# Reading a nanobody interface on a DUF1795 protein

The surface this nanobody covers takes in a stretch of strands, the loops beside them and one side of a helix. It belongs to a DUF1795 domain-containing protein from Planctomycetales, and the sequence may be just one domain of that protein. Every structure and outcome here comes from prediction, with nothing measured in a laboratory.

Target: MPVVCELPGARFEYPENWELEDASQQQTAQVTVLAPGTGMWQITQHPANAEAEPLFDEAIAALRKEYREIEVLPATDALEGRELTGFDVNFFYLDLVVSIWLRAVPTPQGLYMVMCQAEDRELQQVGPVFRAMIASLLRSLPK

Starting nanobody: EVQLVESGGGLVQAGGSLRLSCVASGIPLTLLLNAWYRQPPGNERDWVATIVLDISYSADSVKGRFTVSRDNAKNTLYLQMNSLEPEDTATYYCWDKLGKIWGQGTLVTVSS

Predicted structure:
């Protein structure tokens, strides 16, 4: 049974057995949802007039600081009649291949940045859930 | 061999401060998600604070008093605890989500 998380001007649904960590402040949403295993889904609110590209660059730069050899690929998702752009980032951690999906969702109340993470063997199970959570967010937005 | 080792716990008076350290060996700490949890005596383990990339956040019960940080050059996660209260008495554990690894814990006792 999905659980609803309310954000300024938006909401998303997540599985009840995933753990929510809500660090939202008065006017700024910051929420992380933890799957069992390695999976993580995070959403952060930025000013509505923020540009997505500098935010993507900042996140990617942080990853390059920690992991010397990362793969960064442009990515596009078609969900709920919308086209979301961003990046897929892949790197090795020990014997794991880890994938990160970065996406931006512009809304009147803010630019929402979504980051999803999982090791590749878990993606078959959690990847569809990550997309369903983004889809639920998009469904909550005004047309 | 992969392990996380917490240190810095001890006895402290209410209103005092402590800094906990968690040193990783056998793996680099991930930039992605590391966290502190605590288990009060006779109770379940509770989330305390998390750091993901450069963004840190904490549970409401410790907000404004506890700060998580990470020094990747030293492969160490920190928890700075200020304005300690007796209710903060617990064994504190560090955690690496990607590696699915817990530390052994360090005991913090806050006296009134």
């Amino acid at each position: 049974m999905p659980v609803v998380c309310e954000l300024p001007g938006a909401r998303f649904e997540y599985p009840e057995n995933w753990e929510l960590e809500d660090a939202s402040q008065q006017q700024t949403a910051q929420v992380t949802v933890l799957a069992p295993g390695t999976g993580m889904w995070q959403i952060t609110q930025h000013p509505a007039n923020a540009e997505a590209e500098p935010l993507f660059d900042e996140a990617i730069a942080a990853l390059r600081k920690e992991y010397r050899e990362i793969e960064v690929l442009p990515a596009t998702d078609a969900l709920e009649g919308r086209e979301l752009t961003g990046f897929d980032v892949n790197f090795f951690y020990l014997d794991l291949v880890v994938s990160i999906w970065l996406r931006a969702v512009p809304t009147p109340q803010g630019l929402y940045m979504v980051m999803c993470q999982a090791e590749d063997r878990e993606l078959q199970q959690v990847g569809p859930v990550f997309r369903a959570m983004i889809a639920s967010l998009l469904r909550s937005l005004p047309k | 061999e992969v392990q996380l080792v917490e240190s810095g716990g001890g006895l402290v008076q209410a209103g005092g401060s402590l800094r906990l350290s968690c040193v990783a060996s056998g793996i680099p700490l991930t930039l992605l998600l590391n966290a502190w949890y605590r288990q009060p005596p006779g109770n379940e383990r509770d989330w305390v604070a998390t750091i993901v990339l450069d963004i840190s956040y904490s549970a409401d019960s410790v907000k404004g008093r506890f700060t998580v940080s990470r020094d990747n050059a030293k492969n160490t996660l920190y928890l700075q605890m200020n304005s300690l209260e007796p209710e903060d008495t617990a064994t504190y554990y560090c955690w690496d989500k990607l590696g699915k690894i817990w530390g052994q814990g360090t005991l913090v006792t806050v006296s009134s």

Numbering runs sequentially along each chain, without an antibody scheme. Each step swaps binder residues in the parent, the best design so far. Target residues are marked as such.

## CDR1 and its neighbours

Problem: Thr30 rests against target Tyr93. What does Thr30→Tyr do?

Solution: It comes out behind in the prediction. The ring reaches target Tyr67 and Phe91 as well as Tyr93, but binder Val52 loses target Met40. The extra bulk may shift the binder's seating.

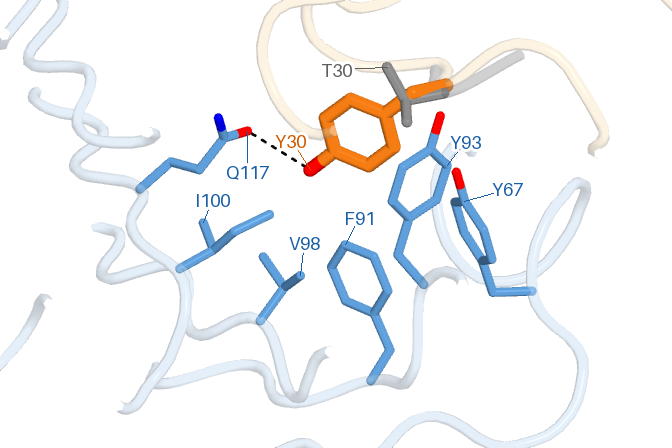
Thr30→Tyr near target Tyr67, Phe91 and Tyr93, with the old side chain gray, the new one orange and target residues blue. These views use one predicted model apiece and draw its polar contacts as dashes; some don't hold up in repeat predictions, and the text doesn't count them.

Problem: Leu31 meets target Ala62, Glu66 and Tyr67; Leu32, target Phe91, Ile100 and Gln117; and Leu33, target Met40. Tyr57 hydrogen-bonds to target Glu21 and Thr32. How do Leu31→Ala, Leu32→His, Leu33→Ser and Tyr57→Phe fare together?

Solution: Computed binding goes down. The new CDR1 side chains only graze the target, and Phe57 stays in contact without the hydrogen bonds. Lost nonpolar burial is a plausible cause, though no single swap can be blamed.

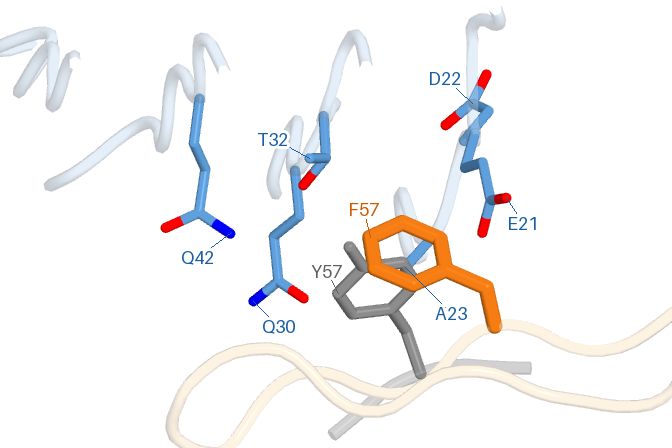
Tyr57→Phe beside target Glu21, Asp22, Ala23 and Thr32.

## CDR3 and the central strands

Problem: Leu98 sits among target Thr38, Tyr93 and Val98. What follows from Leu98→Phe?

Solution: The design is a far poorer predicted binder. The model cannot place it with confidence, so its contacts are unknown. A rigid ring may fit this space badly.

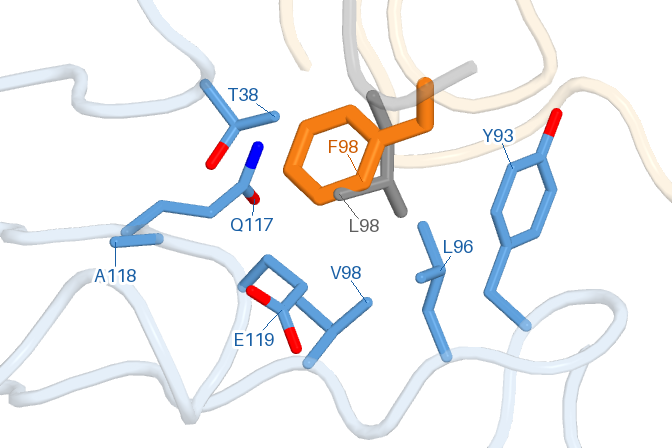
Leu98→Phe amid target Thr38, Tyr93, Val98 and Gln117.

Problem: Leu33 lies against target Met40. How does Leu33→Met compare?

Solution: It falls behind in the prediction. Methionine keeps target Met40 and adds Leu34, so the contacts do not explain the loss.

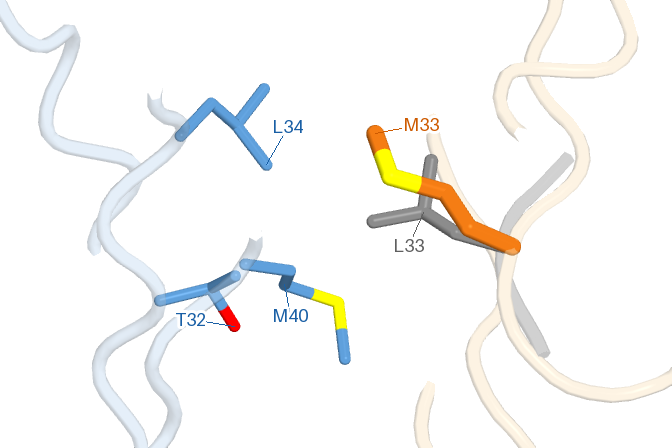
Leu33→Met next to target Leu34 and Met40.

Problem: Gly99 only brushes target Tyr93. What happens with Gly99→Ile?

Solution: Computed binding drops, and no reliable arrangement of the complex emerges. Glycine allows backbone angles that branched isoleucine resists, which may matter in this loop.

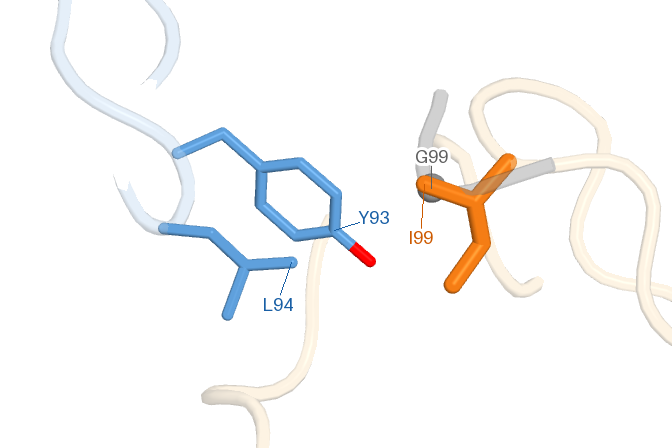
Gly99→Ile near target Tyr93 and Leu94.

Problem: Leu98 still contacts target Thr38, Tyr93 and Val98. What about Leu98→Tyr?

Solution: This is a poorer predicted binder than the parent. Tyrosine keeps those partners and hydrogen-bonds to target Gln117 and the Thr38 backbone, but binder Leu32 loses target Ile100 and Gln117. A ring here may crowd CDR1, with the hydroxyl offering a partial compensation that phenylalanine lacks.

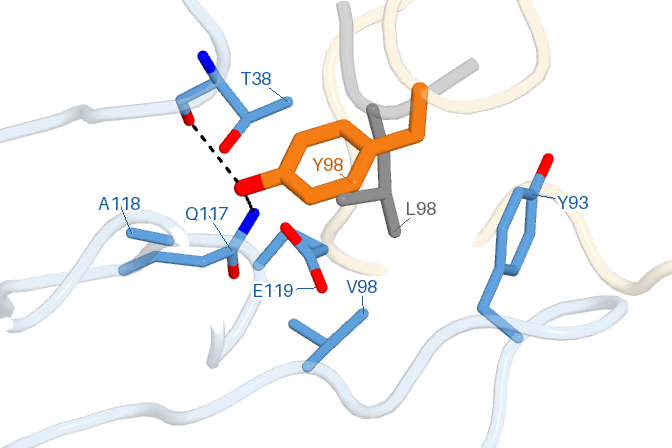
Leu98→Tyr among target Thr38, Tyr93, Val98 and Gln117.

Problem: Lys100 touches target Gly37 and Thr38 and forms a salt bridge with target Glu122. What is the effect of Lys100→Gln?

Solution: It comes out far ahead in the prediction and becomes the parent. The salt bridge is gone, and glutamine hydrogen-bonds to the backbone of target Gly37. A neutral amide may suit this loop better than a long charged chain, since exposed salt bridges often contribute little.

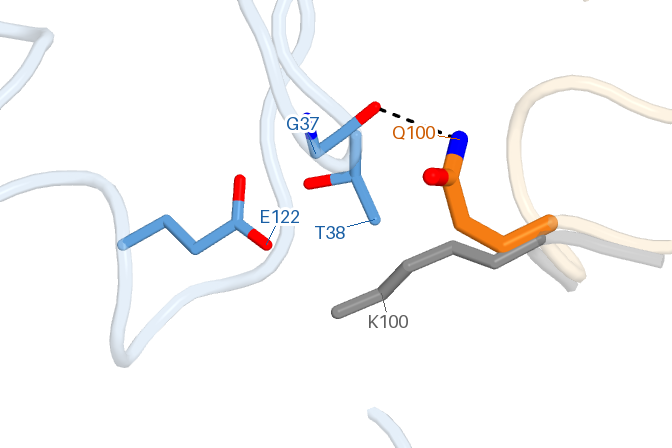
Lys100→Gln with target Gly37, Thr38 and Glu122.

## The helix and the flanking contacts

Problem: Leu31 leans on target Ala62, Glu66 and Tyr67. Where does Leu31→Ile land?

Solution: Computed binding is about level, and the parent stays. Isoleucine keeps these partners and adds target Leu63. The helix seems to accept either nonpolar shape.

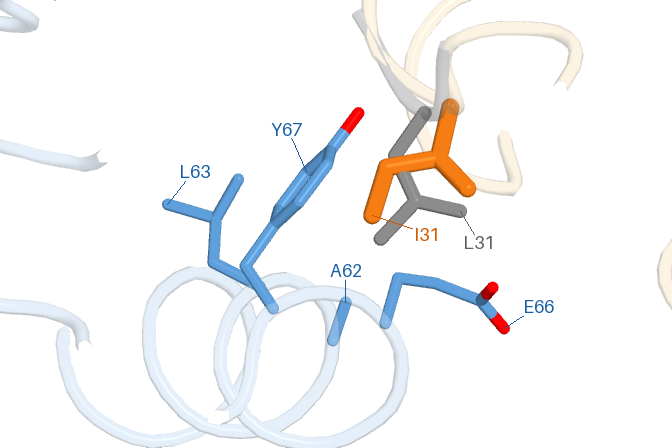
Leu31→Ile against target Ala62, Leu63, Glu66 and Tyr67.

Problem: Beside Leu31 at the helix, Leu53 contacts target Ala59, Leu63 and Met115. Val52 meets target Met40, and Ser56 skims target Gln30. What comes of Leu31→Gln, Val52→Ala, Leu53→Ala and Ser56→Ala?

Solution: Computed binding falls steeply. Gln31 keeps only target Ala62, Ala52 just grazes target Gln42, and Ala53 and Ala56 find no lasting partner. Binder Pro28 also loses target Tyr93. Together, the swaps probably strip too much nonpolar cover from the helix and strands.

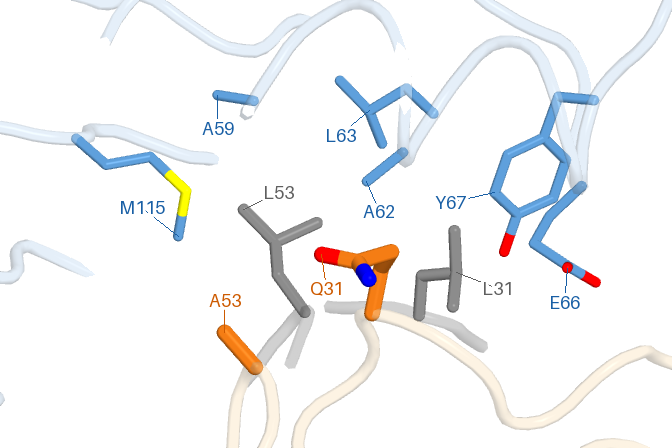
Leu31→Gln and Leu53→Ala by target Ala59, Ala62, Leu63, Glu66, Tyr67 and Met115.

Problem: Ile27 touches target Tyr93 and Leu94, Leu29 brushes target Tyr67, and Leu32 meets target Phe91, Ile100 and Gln117. Tyr57 hydrogen-bonds to target Glu21 and Thr32. How do Ile27→His, Leu29→Asn, Leu32→Ile and Tyr57→Leu perform?

Solution: The set comes out behind in the prediction. Ile32 keeps its partners, but His27 and binder Pro28 lose target Tyr93, Asn29 has no stable contact, and Leu57 makes no hydrogen bonds. Loosening around target Tyr93 may contribute, but the swaps cannot be separated.

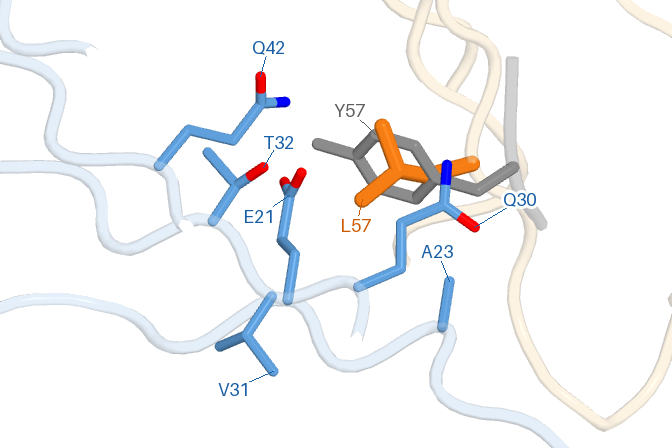
Tyr57→Leu near target Glu21, Ala23, Gln30 and Thr32.

## Around CDR3 and CDR2

Problem: Asp96 hydrogen-bonds to target Tyr93. What does Asp96→Met bring?

Solution: A much poorer predicted binder results, with no trustworthy placement on the target. Methionine cannot replace the carboxylate as a strong hydrogen-bond acceptor, and aspartate may also help shape CDR3.

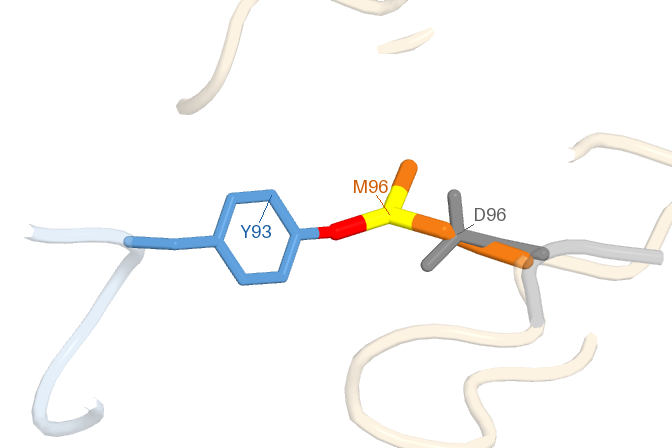
Asp96→Met beside target Tyr93.

Problem: Leu31 meets the target helix, Ser56 skims target Gln30, Tyr57 bonds to target Glu21 and Thr32, and Leu98 contacts target Thr38, Tyr93 and Val98. What is the result of Leu31→Ile, Ser56→Pro, Tyr57→Ser and Leu98→Met?

Solution: Computed binding goes up, and all four swaps pass into the new parent. Ile31 adds target Leu63 and a backbone hydrogen bond to target Tyr67, while Met98 extends to target Gln117. Pro56 still skims target Gln30, the only partner Ser57 keeps. Binder Trp47, Val52 and Lys63 gain contacts with target Asp22, Met115 and the Ala23 backbone, respectively.

Flexible methionine may fit where rings did not, and a smaller residue 57 may let the framework settle closer. Leu31→Ile alone was neutral, so the gain probably involves the other swaps, though none is isolated.

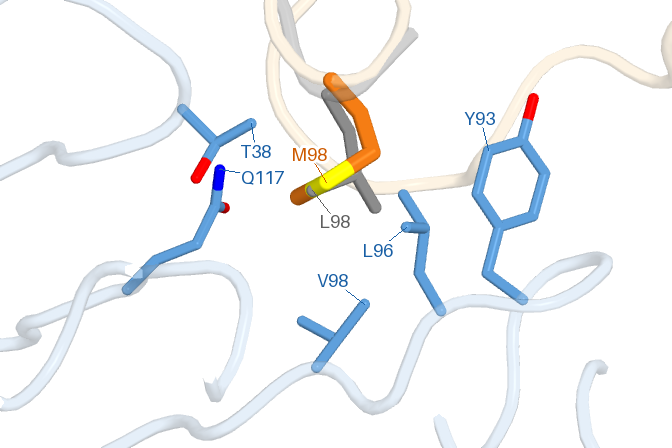
Leu98→Met among target Thr38, Tyr93, Val98 and Gln117.

## Between the strands and the helix

Problem: Leu33 remains against target Met40. How does Leu33→Pro turn out?

Solution: It lands far behind in the prediction. Proline keeps target Met40 and adds Gln117, but binder Thr30 moves from target Tyr93 to Glu66 and Tyr67, and Ile31 loses target Glu66 and its backbone bond to Tyr67. Proline's constrained backbone probably reshapes CDR1.

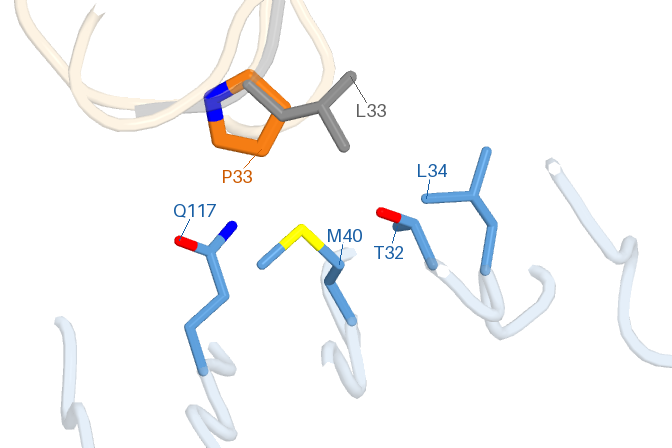
Leu33→Pro near target Met40 and Gln117.

Problem: Ile27 touches target Leu94; Leu32, target Phe91 and Gln117; and Ser57, target Gln30. Lys97 lies along target Leu34 and Thr38 and hydrogen-bonds to the target backbone at Ala35, Gly37 and Gly39. What do Ile27→Val, Leu32→Gln, Ser57→Leu and Lys97→Asn do?

Solution: Computed binding goes sharply down. Val27 keeps its partner, Leu57 adds target Ala23, and Gln32 bonds to target Tyr67 and Gln117. Asn97, however, retains only target Thr38. Losing lysine's reach into that loop is a likely cause, although a polar residue 32 could also cost something.

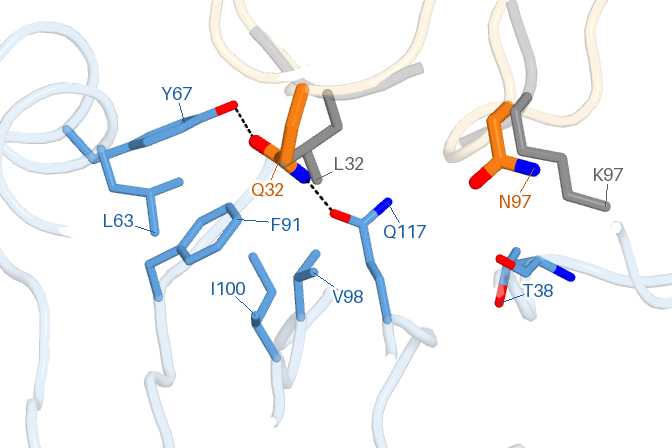
Leu32→Gln and Lys97→Asn with target Thr38, Leu63, Tyr67, Phe91 and Gln117.

Problem: Leu53 spans target Ala59, Leu63 and Met115. What changes with Leu53→Val?

Solution: The design is a poorer predicted binder. Valine keeps only target Met115, and binder Ile31 loses its backbone bond to target Tyr67. Valine appears too short to reach the helix.

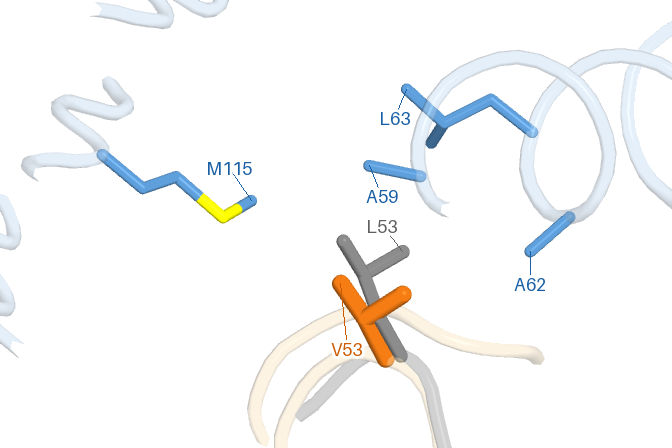
Leu53→Val facing target Ala59, Leu63 and Met115.

## The rim of the site

Problem: Pro28 touches target Leu94 and makes a backbone hydrogen bond to target Tyr93. How does Pro28→Tyr fare?

Solution: It comes out behind in the prediction. That bond survives, but the contact with target Leu94 goes, as does binder Ile31's bond to target Tyr67. Proline may help hold CDR1 in shape.

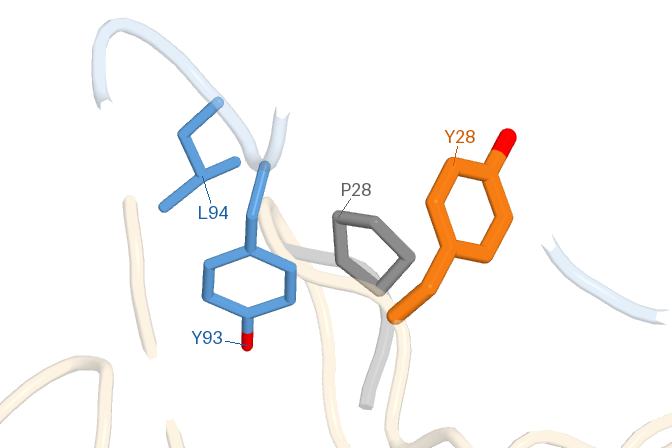
Pro28→Tyr beside target Tyr93 and Leu94.

Problem: Thr50 hydrogen-bonds to target Glu21. What follows from Thr50→Glu?

Solution: Computed binding declines. Glu50 bonds to target Thr32 but sits close to target Glu21, and binder Trp47 loses its bond to Glu21 and its contact with target Asp22. Repulsion between the carboxylates is the likely reason.

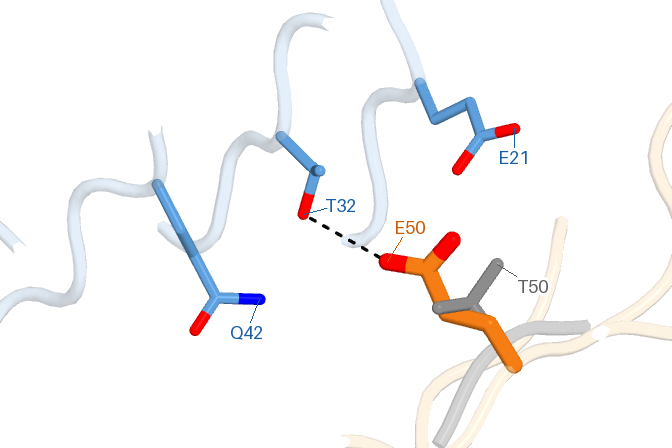
Thr50→Glu near target Glu21, Thr32 and Gln42.

## What the target favors

The best design carries Leu31→Ile, Ser56→Pro, Tyr57→Ser, Leu98→Met and Lys100→Gln. It is a far better predicted binder than the start, with a confidently modelled interface.

Final nanobody: EVQLVESGGGLVQAGGSLRLSCVASGIPLTILLNAWYRQPPGNERDWVATIVLDIPSSADSVKGRFTVSRDNAKNTLYLQMNSLEPEDTATYYCWDKMGQIWGQGTLVTVSS

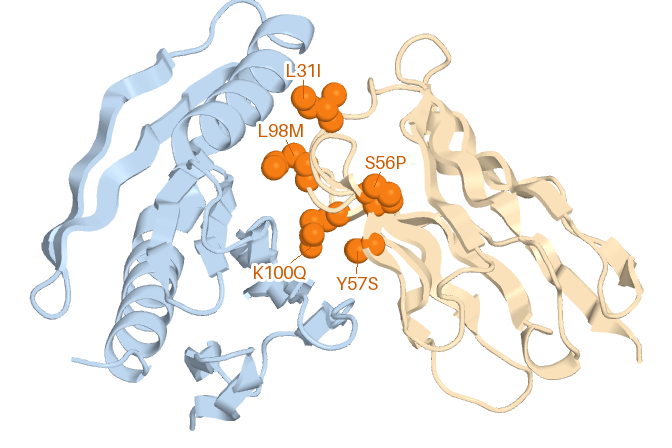
The whole final complex, with the target pale blue, the binder pale orange and side chains that differ from the start as orange spheres.

The predictions favor a nonpolar centre. Leucine or isoleucine at binder position 31 and leucine at 53 cover the target helix, while Leu32, Leu33 and Val52 meet target Phe91, Met40 and Met115 on the strands. Position 98 suits leucine or methionine.

Around that centre, they favor well-placed polar groups: Asp96, seen bonding to target Tyr93; Gln100 and probably Lys97 at the backbone of the target's Gly37 loop; and neutral hydrogen-bond donors such as Thr50, Tyr37 and Trp47 at target Glu21. Pro28 and Gly99 appear worth keeping for loop shape, and position 57 can be small.

The predictions disfavor rings at binder positions 28, 30 and 98, proline or methionine at 33, isoleucine at 99, a shorter side chain at 53 and a negative charge facing target Glu21. An added contact is no guarantee of better computed binding, especially when it displaces a neighbour's.